Editing a minibinder against a halobacterial MoaD/ThiS family protein

A phenylalanine on the first strand of the target offers its ring to the binder, with a lysine and an arginine nearby. The target is a MoaD/ThiS family protein from Halobacteria, possibly one domain of it, and the binder is a helical 69-residue miniprotein. Nothing here is measured: structures and binding effects are computational predictions.

Target sequence: MHWKLFATLAETAGEREVDVEVEPNATLADALAALFERHPALEAEIVEDGTVRDHINLLRNGEDPFTDGDGLDTRLDEDDELAAFPPVTGG

Starting binder: SLSLLMAGFSAEGRRMLEQIADQIIDYPELVRILRGASRNGRRIVEEQLRQLGENIESLAREFDRRFLQ

Computed backbone of the complex, before any changes:
């Protein structure tokens, strides 16, 4: 499972790309948990009270799983690419 | 050479140039994701690209003001 991290999320993790191991039939929640095991500081940036923080955006193969999938329950394929974007600041 | 140019700036100036370079690195990957994105995914990536461009412009203007003026 491959994560791409952008901007301040990449700064927090110290790397832009993270490969994580997940079980077969993993969900987006499982991929996030694996990412946080590798980089615990990311959890506070991405999740609050068991949900993805407002204004954090996650994409699966360029699609928004909260609009076009089952949110955190979205099932993943082994060759999926996940991207995490921090909030944009108002100009 | 780049090493000689960098040697002409303070440590703070060199750090700022590195910040600008680090922002620029994200562009190719954001463009790649944009090409494959759904409608809603495109909106997300386009907003990230706009913010990245604004950040780079702001850093470049600040660098010019502080180290080239």
């Amino acid at each position: 499972m491959h994560w791409k991290l952008f901007a301040t999320l990449a700064e927090t993790a110290g790397e832009r790309e993270v490969d994580v191991e997940v079980e077969p039939n993993a969900t987006l929640a499982d991929a996030l948990a694996a990412l946080f095991e590798r980089h615990p500081a990311l959890e506070a940036e991405i999740v609050e009270d068991g949900t993805v923080r407002d204004h954090i955006n996650l994409l699966r193969n360029g699609e928004d799983p909260f609009t076009d999938g089952d949110g955190l329950d979205t099932r993943l394929d082994e060759d999926d690419e996940l991207a995490a974007f921090p909030p944009v600041t108002g100009g | 050479s780049l090493s000689l140019l960098m040697a002409g700036f303070s440590a703070e100036g060199r750090r700022m140039l590195e910040q600008i370079a680090d922002q620029i690195i994200d562009y190719p990957e954001l463009v790649r994701i944009l090409r494959g994105a759904s409608r809603n995914g495109r909106r997300i990536v386009e907003e990230q690209l706009r913010q990245l461009g604004e950040n780079i412009e702001s850093l470049a203007r600040e660098f010019d003001r502080r180290f080239l003026q």

That phenylalanine is F6. The binder's second helix lies across it, a loop passes target G62, and the third helix runs over target F85 and V88. Each trial edits the template, meaning the best design so far.

With L30->F/Q51->D, the binder's predicted hold on the target loosens greatly. In the template, L30 rests on target F6 and F85, while Q51 meets target V88 and hydrogen-bonds to T89. The variant has no reliable pose, so its new contacts are unknown and neither edit can be singled out.

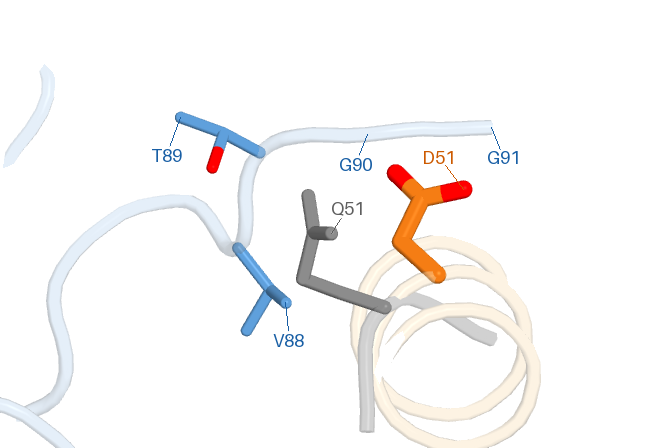
Q51->D beside target V88, T89, G90 and G91, with the old side chain gray, the new one orange and target residues blue. These views use one predicted model apiece and draw its polar contacts as dashes; the discussion ignores those that don't recur across predictions.

Once E29->G/N55->S is made, the modelled interaction is severely undermined. Binder E29 lies against target F6 and forms a salt bridge with K4, whereas N55 has no steady contact. Glycine removes the charge and tends to destabilize helices, which may explain why no dependable pose emerges.

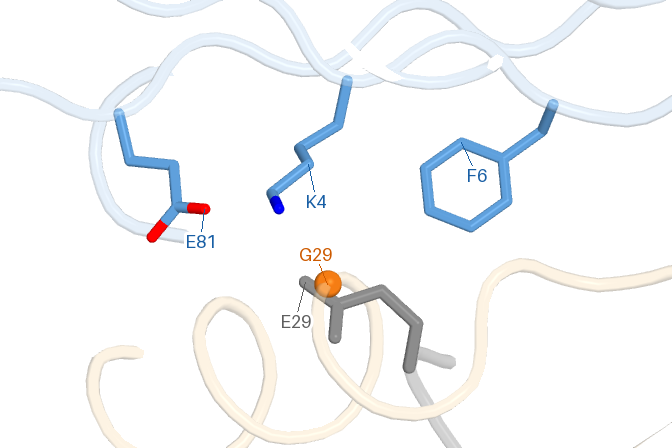
E29->G with target K4, F6 and E81.

The set E29->G/Q48->R is predicted to underperform the template by far. Besides losing E29 again, it replaces Q48, which sits on target F85 and hydrogen-bonds to the P86 backbone. The pose is unresolved. Suspicion falls on the repeated glycine, though it is never tested alone.

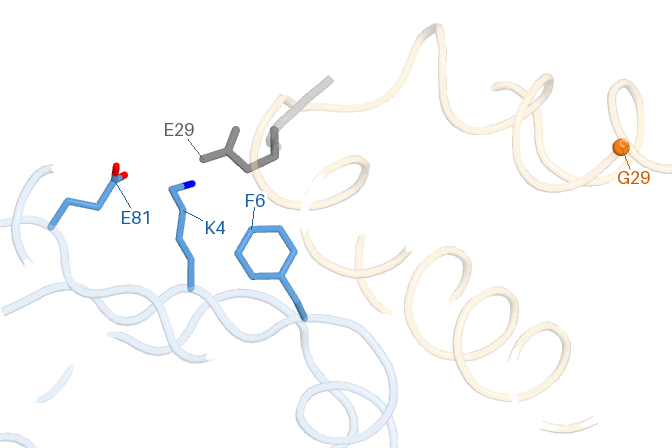
E29->G laid onto the earlier pose, with target K4, F6 and E81.

Taken as a pair, L30->F/S38->K appears in the model to disfavor binding strongly. Binder S38, in the loop, hydrogen-bonds to the backbone of target G62 and leans on E63. Lysine might seem suited to these acidic surroundings, but no trustworthy pose results; perhaps the close backbone approach needs a small residue.

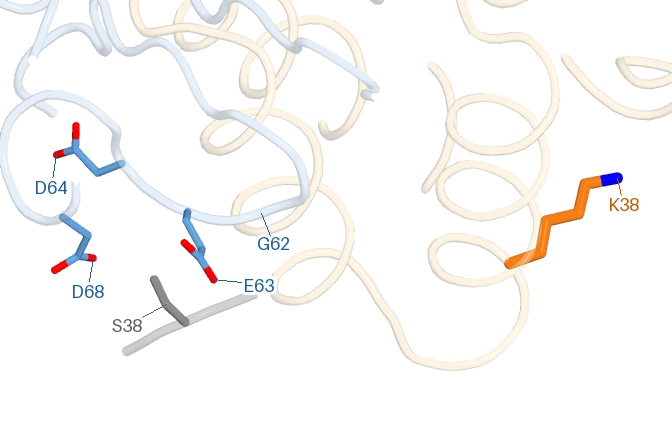
S38->K laid onto the earlier pose, with target G62, E63, D64 and D68.

The G36->V variant is set against the template, and its computed binding is far inferior. Binder G36 ends the second helix and only grazes target N61 and G62. Branched valine could crowd that turn or resist a backbone shape that glycine allows, although the uncertain pose confirms neither idea.

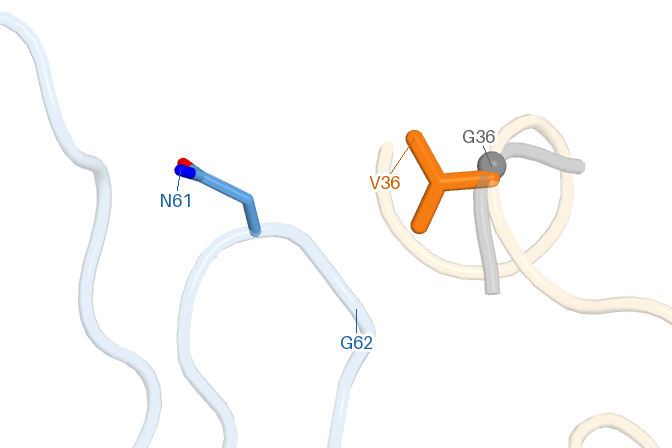
G36->V laid onto the earlier pose, with target N61 and G62.

R32->Q/E47->D may render the binder much less potent, according to the prediction. Binder R32 pairs with target E81 but also lies near the like-charged K4, and E47 contacts target V88. One edit removes a charge and the other shortens a side chain. With no settled pose, their effects cannot be separated.

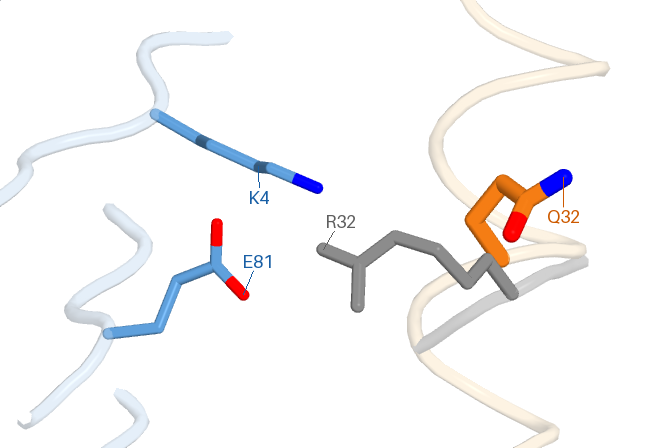
R32->Q with target K4 and E81.

With N40->S/V45->K, the expected hold loosens sharply. Both sit in the binder's third helix, N40 brushing target D64 and T67, and V45 brushing L59 and F85. No pose is reliable, and such light contacts explain little, though a charge beside those hydrophobic residues could be costly.

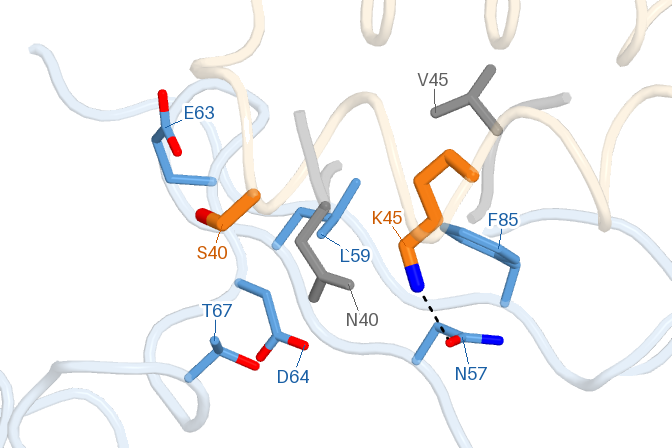
N40->S/V45->K with target N57, L59, E63, D64, T67 and F85.

Once I44->G/Q51->Y is made, the predicted interaction is badly undermined. Binder I44 nestles among target N57, L59, D64 and F85, and glycine would leave that space empty. This is a plausible reason for the lack of a clear pose, but tyrosine also replaces the glutamine that bonds to target T89.

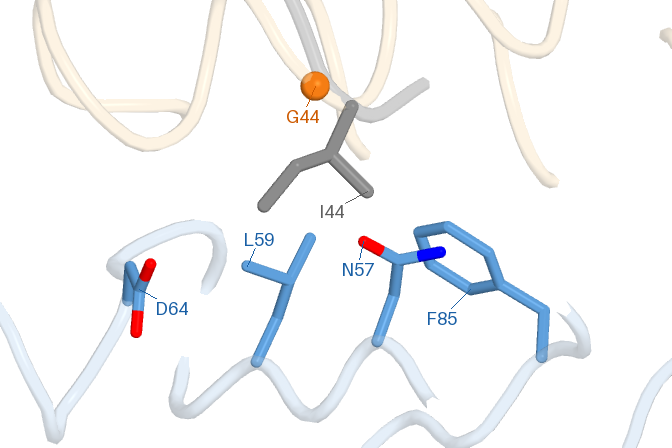
I44->G with target N57, L59, D64 and F85.

The set D22->G/A37->Y falls far short of the template in predicted binding. Binder D22 bonds through its backbone to target R16, and A37 fits against target G62. Glycine may loosen the helix and tyrosine may overfill the loop contact; the model cannot place the variant with any certainty.

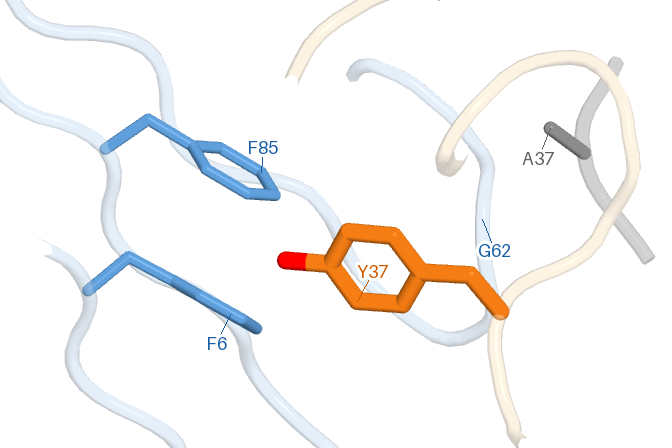
A37->Y laid onto the earlier pose, with target F6, G62 and F85.

Taken together, I25->D/V45->Y appears to disfavor modelled binding heavily. Binder I25 lies against target R16. Aspartate could in principle pair with arginine, but it gives up nonpolar surface, while tyrosine adds bulk near target L59 and F85. No stable placement emerges to tell these effects apart.

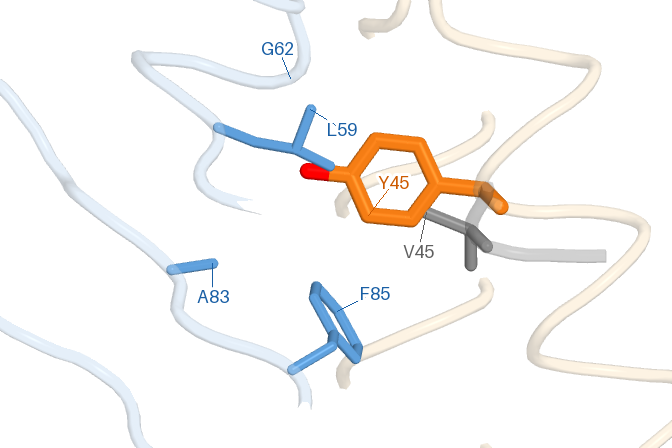
V45->Y with target L59, G62, A83 and F85.

The A37->F/E47->L variant is compared with the template, and its predicted binding is much inferior. Leucine looks a reasonable neighbor for target V88, which E47 touches, yet the pose is undetermined. A ring has again replaced the small A37 beside target G62, suggesting limited room there.

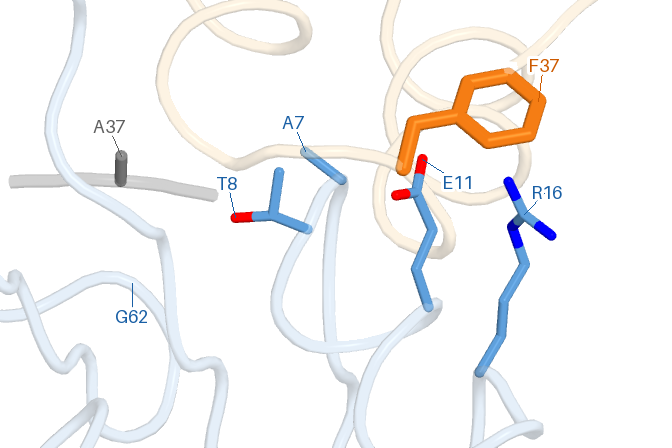
A37->F laid onto the earlier pose, with target A7, T8, E11, R16 and G62.

D22->S/L30->H may leave the binder far less potent, as computed. Serine removes the charge near target R16, and histidine puts a polar ring where leucine meets target F6 and F85. That greasy patch may suit histidine poorly, but there is no credible pose to check.

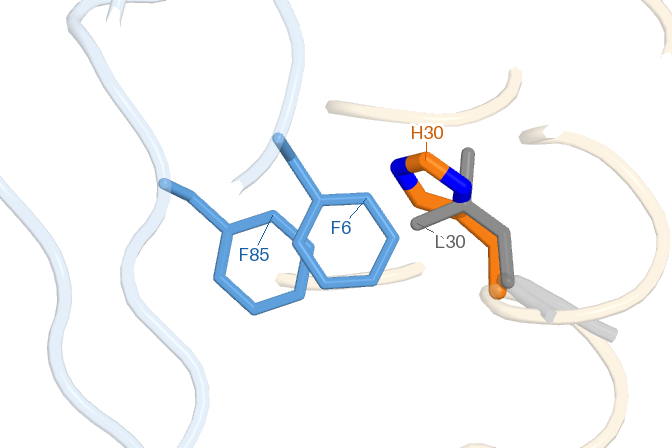
L30->H with target F6 and F85.

With D22->N/L30->F, the predicted hold tightens. Binder N22 hydrogen-bonds to target R16 in place of the old backbone bond, and F30 rests on F6 and F85, plausibly filling the aromatic patch more fully than leucine. Elsewhere, binder L52 and N55 reach target V88, and N55 bonds to the T89 backbone. Binder R32 leaves both E81 and K4, and S38 keeps only its backbone-to-backbone bond with G62. Since F30 also appears in losing pairs, its value seems to depend on its partner. Both edits enter the template.

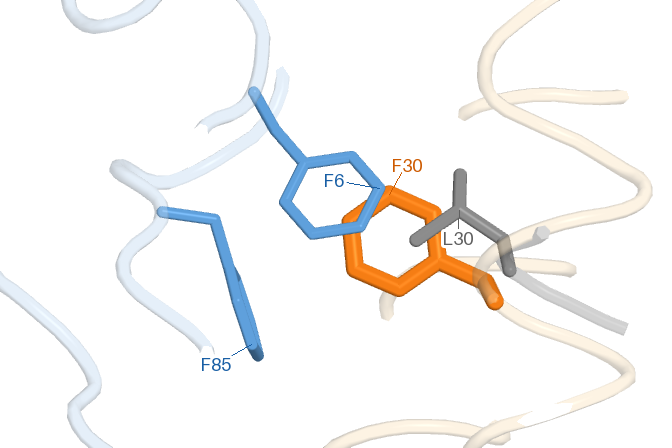
L30->F with target F6 and F85.

Once N22->E is made, the computed interaction is greatly undermined. Glutamate might be expected to turn the hydrogen bond with target R16 into a salt bridge, but no convincing pose remains. Its extra length, or its charge near target E11, may be at fault.

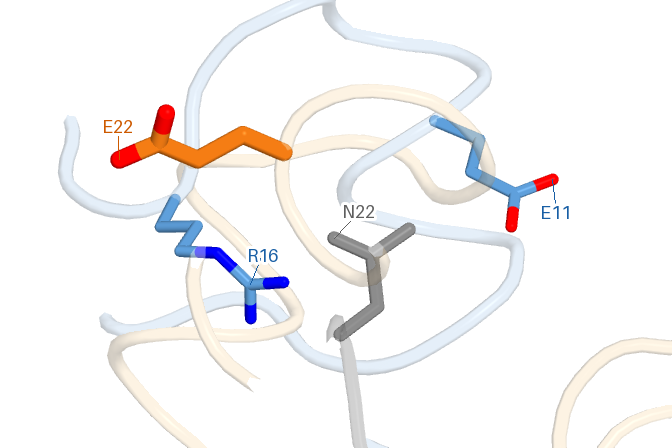
N22->E laid onto the earlier pose, with target E11 and R16.

The set D26->K/S38->K is predicted to trail the template by a wide margin. Binder D26 touches target F6, bonds to the A7 backbone and forms a salt bridge with R16, which lysine would probably repel. The S38 edit again lengthens the residue beside target G62. Either could account for the unresolved pose.

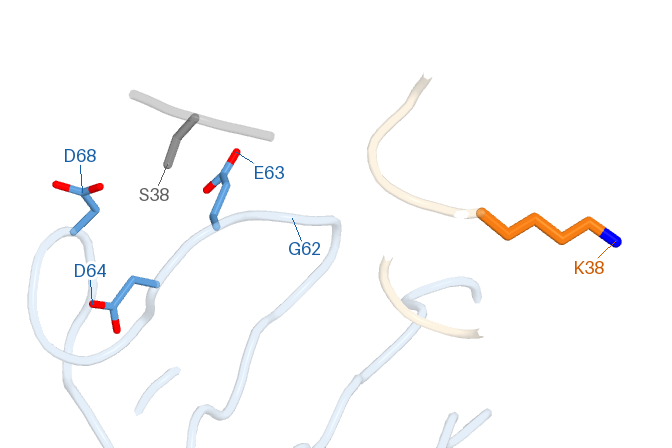
S38->K laid onto the earlier pose, with target G62, E63, D64 and D68.

Taken on its own, N40->A appears to favor binding in the model. In the current template N40 sits against target T67, and alanine keeps that contact. Binder E29 also moves away from the like-charged target E17. These changes explain little, though a small, helix-friendly residue may suit the start of the third helix. A40 is carried forward.

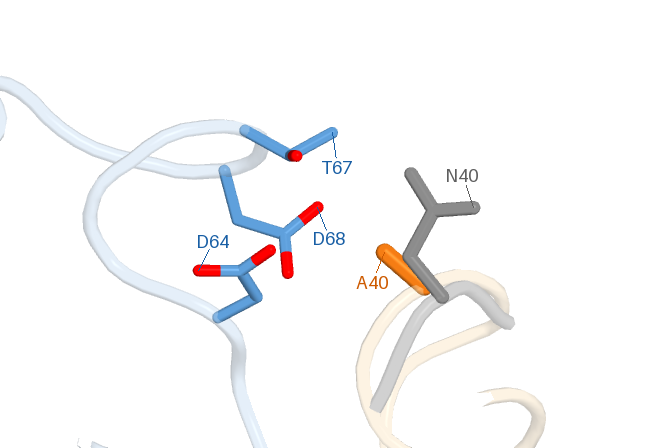
N40->A with target D64, T67 and D68.

The R39->G/Q51->D variant is set against the template, and its predicted binding is superior. Binder R39 has no steady contact, while G39 skims target D68. The backbone of A40 now bonds to D68, as S38 gives up its contacts with D68 and E63, so glycine may let the loop resettle. D51 touches target V88, just as Q51 does by this stage. Both edits are kept, with neither isolated. Notably, F30 and D51, the losing pair of the first trial, now coexist in a changed background.

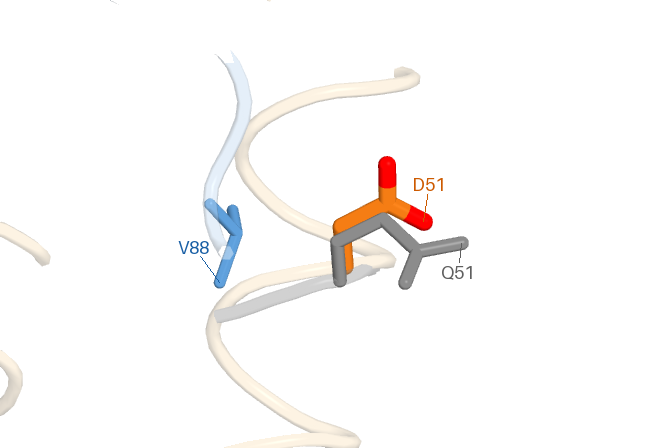
Q51->D with target V88.

Q48->M/L52->F may make the binder much less potent, by prediction. Binder Q48 lies on target F85 and V88 and bonds to the P86 backbone, a bond methionine cannot supply. Phenylalanine enlarges L52, which already touches V88. The pose becomes unreliable, perhaps through the lost bond, crowding or both.

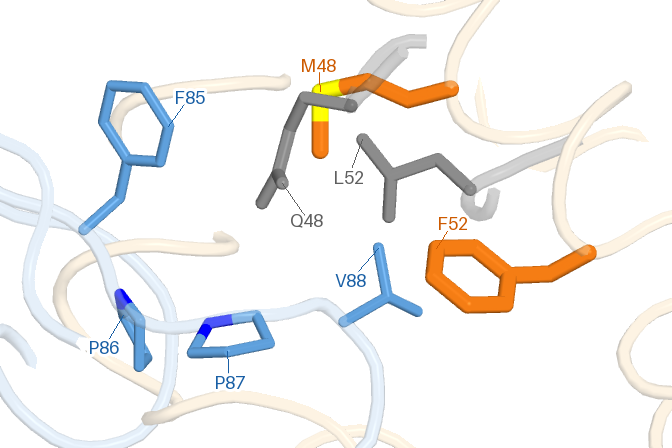
Q48->M/L52->F laid onto the earlier pose, with target F85, P86, P87 and V88.

The best design carries D22->N/L30->F/R39->G/N40->A/Q51->D. It is predicted to bind far better than the start, with a confidently modelled interface.

Final binder: SLSLLMAGFSAEGRRMLEQIANQIIDYPEFVRILRGASGAGRRIVEEQLRDLGENIESLAREFDRRFLQ

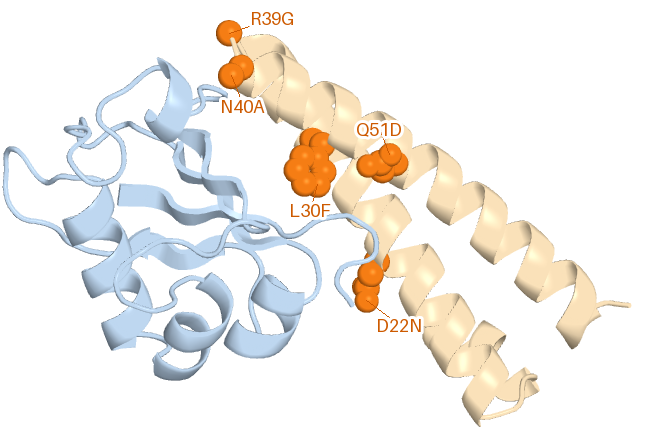
The final complex, target pale blue and binder pale orange, with side chains that differ from the start as orange spheres.

The predictions favor a hydrophobic center on target F6 and F85, supplied by binder F30, I33 and I44. Around it, they favor acids at binder 26 and 29 for target R16 and K4, with N22 and I25 also meeting R16. Along the target's G62 to D68 stretch, they favor small residues at binder 36 through 40, which may help the backbone make hydrogen bonds. Near target P86, they favor a hydrogen-bond donor such as Q48, with D51, L52 and N55 gathered around V88.

The clearest things to avoid, each tested alone, are valine at binder 36 and glutamate at 22. Paired edits give weaker warnings against glycine at 29 or 44, lysine at 26 or 38, histidine at 30, rings at 37, large residues at 45 and replacing Q48. Those warnings deserve caution, because an edit that loses in one combination can belong to a better design in another.